# Recognition of a Pseudomonas DUF1652 protein by a minibinder

An arginine projects from a helix of the target, a DUF1652 domain-containing protein from Pseudomonas, into a cluster of acidic side chains on an 83-residue minibinder. Nearby, the binder's Phe side chains rest on an isoleucine-rich patch, and its loop passes a target histidine. All structures and binding effects described here are computed, not measured.

Target sequence: MTISLLELRHIIETGFLPLECRCTSTSPNELTVEIINRATGANLMVAGIDVATLGTSRAISEMIGTLRKEFESVAYSDRATHLR

Starting binder sequence: SKEKEKRLKELKQELKNLKKKLKFLESPKAMEKLKKQVAGAPSPGPPSPSMQAFLLEFMKDDIEVQIEVTKEKIAKVEAEINQ

Predicted complex (target, then binder):
């Protein structure tokens, strides 16, 4: 991995825009990603993300894509309030 | 039946929206939009040379993943229309 943990967290948070994302580190090897829609209260929190699996830009992009899909499922269940 | 016709209309509209999204993602405008989004995001400081290179690859890969996901959604909708 050629980027720092701080840079990795920044890429992840930026990759979720315009969704609000909070990426935190509980250890040098583990991240937690929280995706939030403040208008609806919808959120998705995924812990236990192994930093070793995020050593390439492609791996990071695929993880973001997976979590966006999961968040869409949560947001869909809230659609009667604010999502469409 | 009316119910089947309504569902088919909804699926065809979704397919149209997905194909429009795919066309945008495959155009140069997708990268332009993503570059503006990245440039506007809060930053921890000037990017290192390694970070600059990584960001460029990341933006390319992000668009490619979105294309793949959109194509998967299109395939699912087409299968449902043709069932």
């Amino acid at each position: 991995m050629t980027i720092s943990l701080l840079e990795l967290r920044h890429i992840i948070e930026t990759g979720f825009l315009p969704l609000e994302c909070r990426c935190t580190s509980t250890s040098p090897n583990e991240l937690t990603v929280e995706i939030i829609n403040r208008a609806t209260g919808a959120n998705l929190m995924v812990a236990g993300i192994d930093v070793a699996t995020l050593g390439t830009s492609r791996a990071i992009s695929e993880m973001i894509g997976t979590l966006r899909k999961e968040f869409e499922s949560v947001a869909y269940s809230d659609r009667a309030t604010h999502l469409r | 039946s009316k119910e089947k016709e309504k569902r088919l209309k909804e699926l065809k509209q979704e397919l149209k929206n997905l194909k429009k999204k795919l066309k945008f993602l495959e155009s140069p405008k997708a990268m332009e939009k993503l570059k503006k989004q990245v440039a506007g995001a809060p930053s921890p400081g000037p990017p290192s040379p390694s970070m600059q290179a990584f960001l460029l690859e990341f933006m390319k890969d992000d668009i490619e993943v979105q294309i793949e996901v959109t194509k998967e959604k299109i395939a699912k909708v087409e299968a449902e229309i043709n069932q």

Each candidate is made from, and compared with, the current lead, the best design so far. Residues belong to the binder unless introduced as the target's.

## The far end of helix 3

What p.Val69Asn does, in essence, is boost predicted binding. Both side chains lie against target Lys69, so the contacts do not explain the gain, though an amide may suit these charged surroundings better. This candidate becomes the current lead.

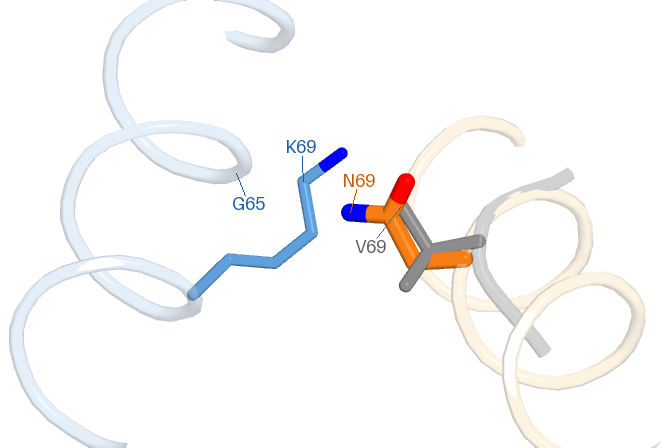
The p.Val69Asn site, with the old side chain gray, the new one orange, and target Gly65 and Lys69 blue. Dashes in these pictures mark polar contacts in a single prediction; the text counts only contacts that most of the models share.

## The isoleucine patch

The variant with p.Leu55Gln, p.Glu57Ser, p.Phe58Thr and p.Glu68Trp is predicted to bind worse. Phe58 covers target Ile11, Gly15, Ile60, Ser61 and Ile64, whereas threonine keeps only the packing on target Ile11. Trp68 also gives up a salt bridge to target Arg58. A new hydrogen bond from Gln55 to target Thr14 apparently cannot compensate.

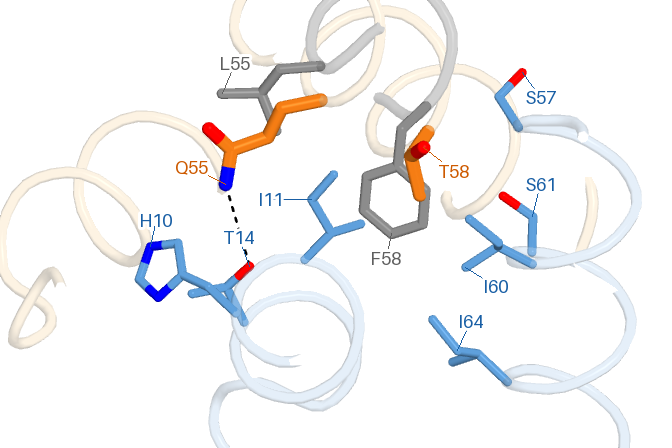
Mutations p.Phe58Thr and p.Leu55Gln beside target Ile11, Thr14, Ile60 and Ile64.

With p.Phe54Leu, p.Phe58Trp and p.Lys73Leu, the modelled interaction is roughly preserved. Trp58 covers the same patch as phenylalanine and adds hydrogen bonds, while Leu54 no longer reaches target Thr56 or Ile60, and Leu73 loses the salt bridge to target Glu72. Gains and losses may cancel, and the lead is unchanged.

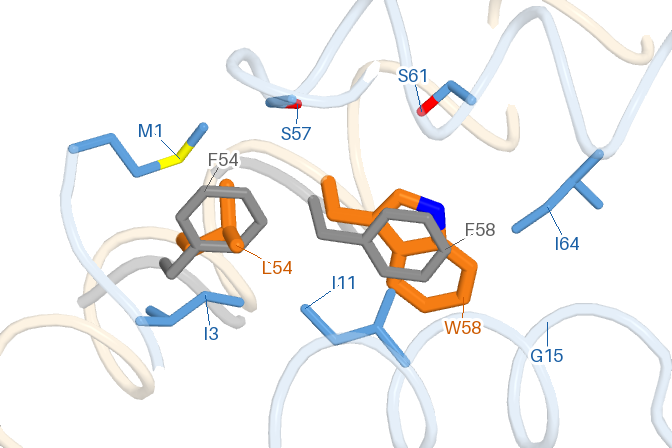
Mutations p.Phe58Trp and p.Phe54Leu among target Ile3, Ile11, Ser57 and Ser61.

## The loop over target His10

The predicted consequence of p.Ala41Phe, p.Ser43Ala, p.Gly45Phe and p.Glu68Arg is strengthened binding. Where small residues made little contact, Phe41 now spreads over target His10, Glu13, Thr14 and Leu17, Ala43 meets target His10, and Phe45 covers target Leu6, Glu7 and His10. Arg68 pairs with target Glu62, although it sits near its former partner, target Arg58, now a like charge. The added aromatic surface plausibly helps, but no mutation is isolated. All four pass into the lead.

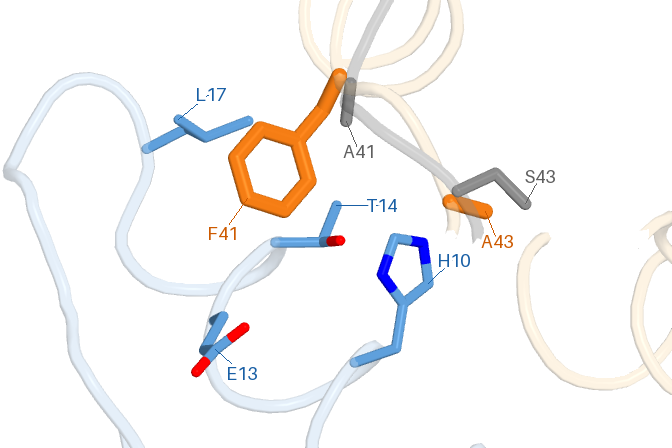
Mutations p.Ala41Phe and p.Ser43Ala with target His10, Glu13, Thr14 and Leu17.

What p.Ala43Phe, p.Phe45Ile, p.Glu57Arg and p.Arg68Pro do together is reduce predicted binding. Phe43 extends to target Thr14, but Ile45 loses the ring's hold on the target, and Phe41 leaves target Leu17. Pro68 removes the salt bridge to target Glu62 and may distort helix 3. The lead stands.

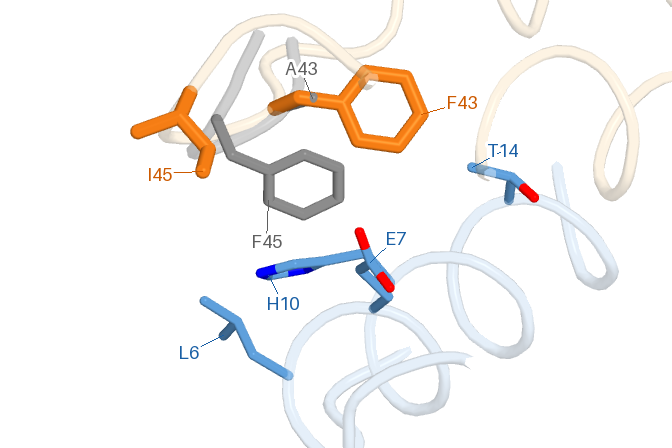
Mutations p.Ala43Phe and p.Phe45Ile near target Leu6, Glu7, His10 and Thr14.

## The middle of helix 3 and its flanks

The variant with p.Gln37Tyr, p.Val38Ser, p.Asp61Met and p.Asn69Tyr is expected to bind far worse. Asp61 hydrogen-bonds to target Ser57 and to the backbone of target Arg58, whose charge it also pairs with. Methionine merely rests on them. Ser38 largely withdraws from target Thr14, and the loop sheds contacts. These losses seem to outweigh the tyrosines' new contacts with target Leu17, Pro18 and Glu72.

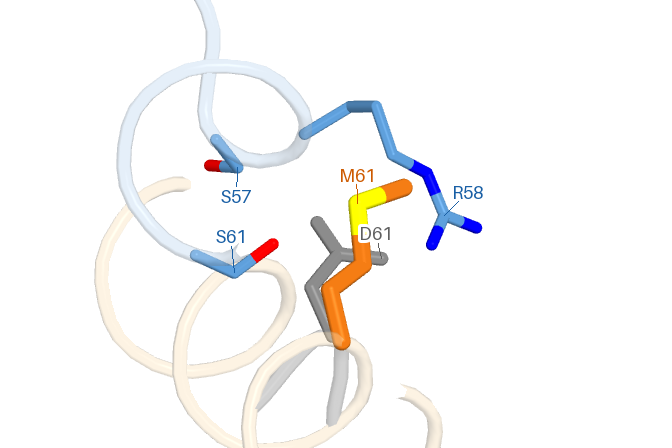
Mutation p.Asp61Met facing target Ser57, Arg58 and Ser61.

With p.Ser48Asn, p.Phe54Ser, p.Phe58Gln and p.Lys73Asn, the predicted interaction is greatly weakened. The candidate cannot be placed reliably on the target, so its contacts are unknown. In the lead, Phe54 and Phe58 together cover target Ile3, Ile11, Ile60 and Ile64, and making both polar likely removes the hydrophobic centre of the interface.

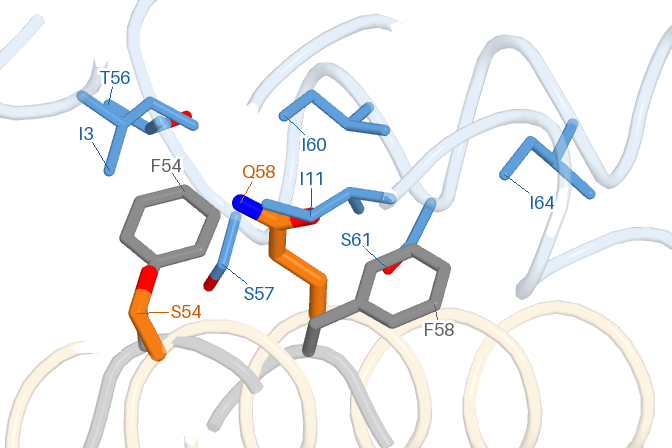
Mutations p.Phe58Gln and p.Phe54Ser laid onto the lead's pose, with target Ile3, Ile11, Ile60 and Ile64.

The computed consequence of p.Phe41Ile is weakened binding. Isoleucine still meets target His10, Thr14 and Leu17 but misses target Glu13, and neighbouring Ala43 comes off target His10. This single mutation suggests that a broad, flat ring fits the helix surface better than a shorter, branched chain.

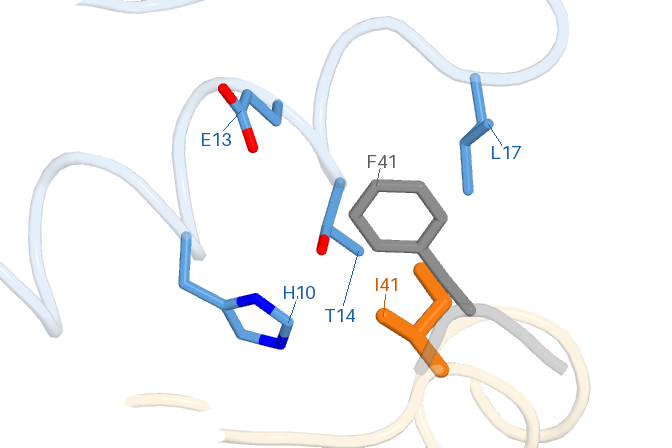
Mutation p.Phe41Ile over target His10, Glu13, Thr14 and Leu17.

What p.Phe58Lys, p.Asp61Ser and p.Glu80Gly do is sharply reduce predicted binding. No trustworthy arrangement of the complex emerges. Lysine would bring a charge onto the isoleucine patch, and serine cannot form the salt bridge to target Arg58. Glu80 has no lasting contact to lose, though glycine could loosen its helix.

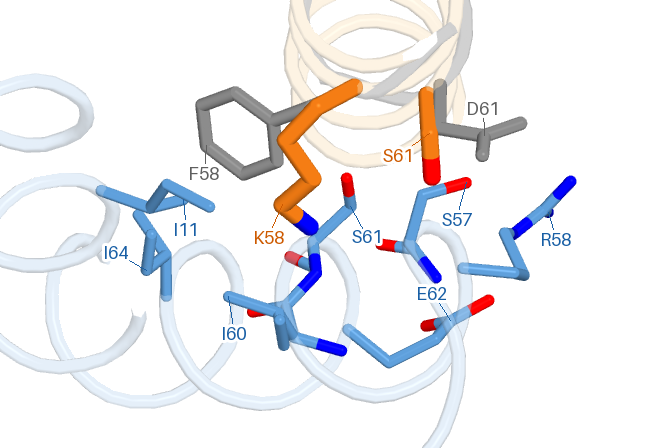
Mutations p.Phe58Lys and p.Asp61Ser superimposed on the lead's pose, with target Ile11, Ser57, Arg58 and Ile64.

## The rim at target Leu17 and Pro18

The variant with p.Gln37Met, p.Pro47Met and p.Gln66Met is predicted to bind better. Gln37 only grazes target Leu17 and Pro18, whereas methionine settles against this nonpolar pair. Phe41 and Ala43 also gain backbone hydrogen bonds with target His10. Met47 and Met66 make no consistent contact, but may act indirectly. All three mutations join the lead.

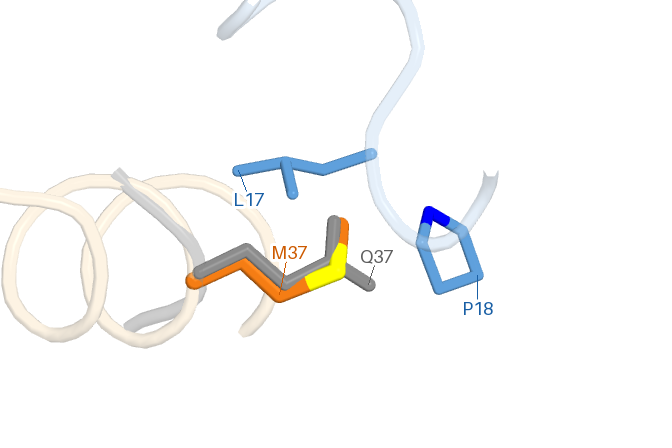
Mutation p.Gln37Met beside target Leu17 and Pro18.

With p.Met37Leu, p.Pro42Lys and p.Ala43Thr, the modelled interaction is much weakened. Leu37 keeps target Leu17 but loses target Pro18, and the backbone hydrogen bonds between the loop and target His10 disappear. Pro42 itself hardly meets the target, so its role may be to hold the loop in shape. Threonine could also crowd position 43.

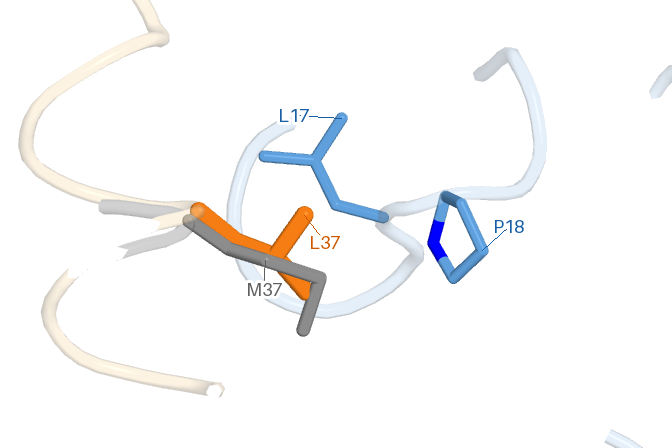
Mutation p.Met37Leu with target Leu17 and Pro18.

## Around target Ser57, Arg58 and Ser61

The predicted consequence of p.Phe45Leu, p.Glu57Gln, p.Glu64Asp and p.Val65Leu is greatly weakened binding. Leu45 retains target Leu6 but not target Glu7 or His10. Target Arg58 loses its packing with position 65 and its salt bridges with positions 61 and 64. Aspartate has the same charge as Glu64 but appears too short to reach.

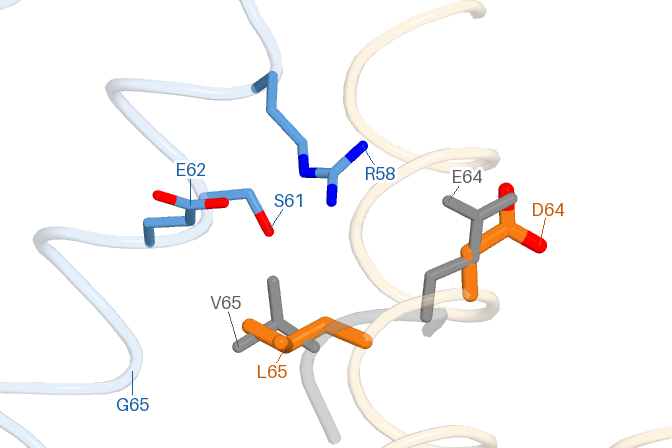
Mutations p.Val65Leu and p.Glu64Asp near target Arg58, Ser61 and Glu62.

What p.Glu57Gln does alone is leave predicted binding about as it was. Glutamine leans on target Ser57, which glutamate only brushes, with no evident benefit, and the lead stays. The preceding candidate's loss therefore probably arises from its other mutations.

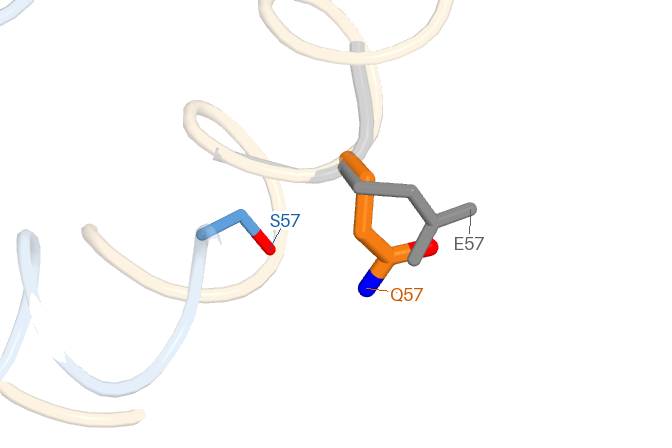
Mutation p.Glu57Gln next to target Ser57.

The variant with p.Phe41Leu, p.Phe58Arg and p.Glu72Arg is expected to bind far worse. Its position on the target is too uncertain to assign contacts. As with lysine, a charge in place of Phe58 is a likely liability, although this candidate also removes the ring over target His10 and could set an arginine near target Lys69.

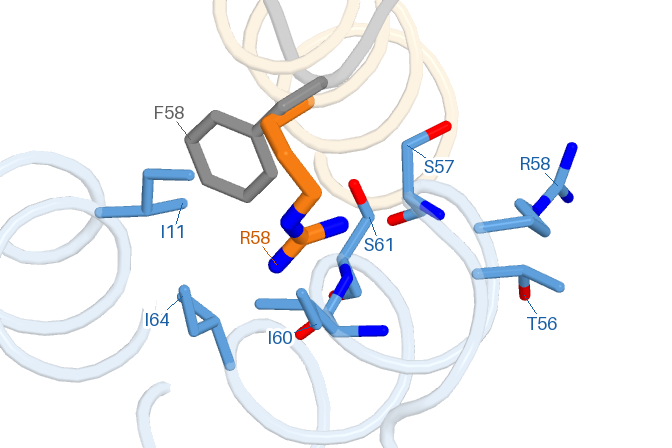
Mutation p.Phe58Arg laid onto the lead's pose, with target Ile11, Ile60, Ser61 and Ile64.

With p.Pro42Thr, p.Asp62Glu, p.Glu64Lys and p.Arg68Val, the computed interaction is severely weakened. Glu62 reaches target Ile64, but Lys64 cannot pair with target Arg58, nor Val68 with target Glu62. The loop again loses its backbone hydrogen bonds to target His10, consistent with a shaping role for Pro42.

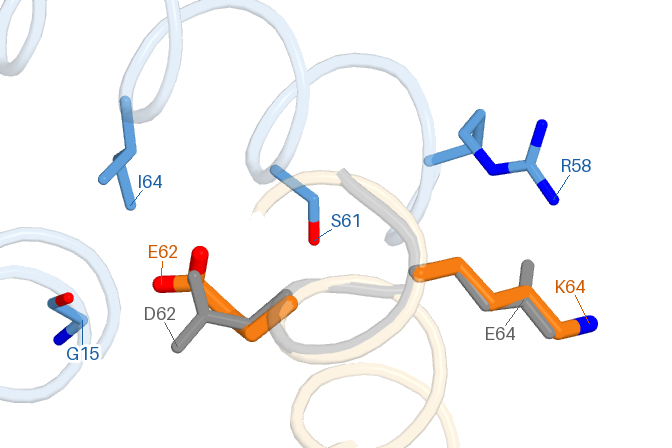
Mutations p.Asp62Glu and p.Glu64Lys with target Gly15, Arg58, Ser61 and Ile64.

The predicted consequence of p.Glu26Gln, p.Glu57Gln and p.Asp62Leu is strengthened binding. Leu62 keeps the backbone hydrogen bond with target Ser61 and adds packing against target Gly15, Ser61 and Ile64, extending the patch that Phe58 covers. Elsewhere, Lys21 pairs with target Glu72, and the loop trades its hydrogen bonds to target His10 for packing by Pro44. Leucine is the likeliest contributor, since Gln26 stays clear of the target and p.Glu57Gln alone is neutral, but it is not tested separately. All three mutations are carried forward.

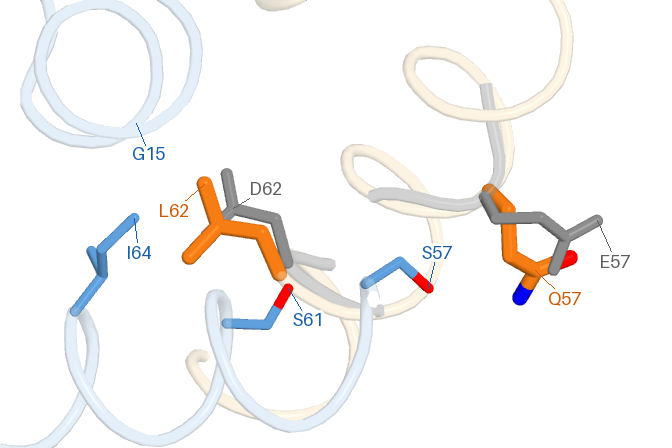
Mutations p.Asp62Leu and p.Glu57Gln beside target Gly15, Ser57, Ser61 and Ile64.

## Helix 2 at the rim

What p.Met37Leu does alone is leave predicted binding essentially unchanged. Leucine lies against target Leu17 and Pro18 just as methionine does, and the lead keeps Met37. This tolerance points to the loop mutations as the probable cause of the earlier loss involving p.Met37Leu.

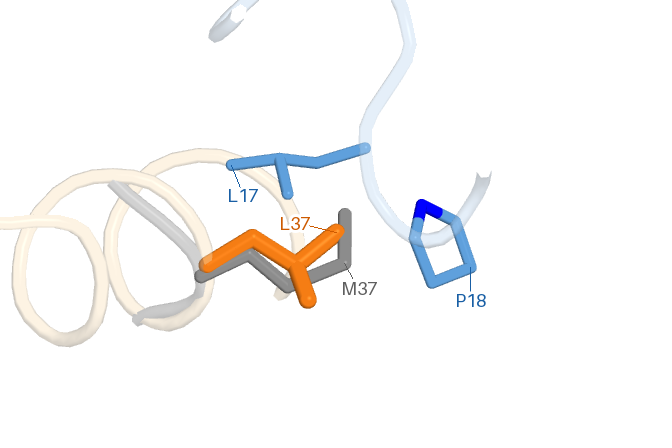
The single mutation p.Met37Leu against target Leu17 and Pro18.

## The whole interface

The best design is the candidate that introduces p.Glu26Gln, p.Glu57Gln and p.Asp62Leu, and it is predicted to bind far better than the start. It also inherits p.Gln37Met, p.Ala41Phe, p.Ser43Ala, p.Gly45Phe, p.Pro47Met, p.Gln66Met, p.Glu68Arg and p.Val69Asn.

Final binder sequence: SKEKEKRLKELKQELKNLKKKLKFLQSPKAMEKLKKMVAGFPAPFPMSPSMQAFLLQFMKDLIEVMIRNTKEKIAKVEAEINQ

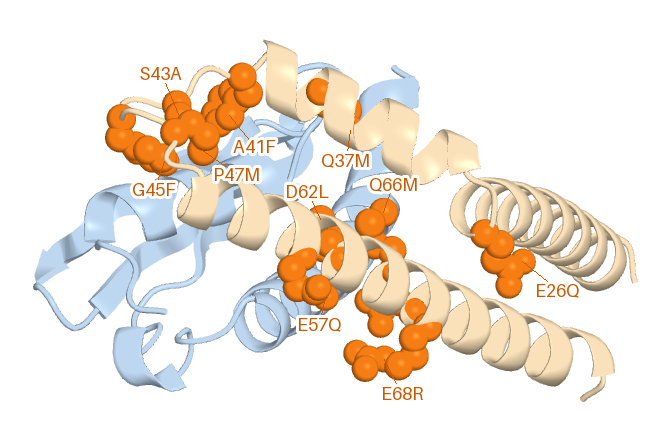
The final complex, with the target pale blue, the binder pale orange, and side chains that differ from the start as orange spheres.

The predictions favor a hydrophobic centre on the target's isoleucine patch, built from Phe54, a large aromatic at 58 and leucine at 62. Around target His10, they favor phenylalanines at 41 and 45, with proline at 42 and a small residue at 43. Either methionine or leucine serves at 37. Target Arg58 is best met by Asp61 and a full-length glutamate at 64, while Arg68 can pair with target Glu62, and asparagine is preferred to valine at 69.

The changes to avoid, mostly inferred from combined mutations, are polar or charged residues at 54 and 58, aliphatic replacements for the loop's rings, substitution of Pro42, proline within helix 3, and loss of the acids that face target Arg58.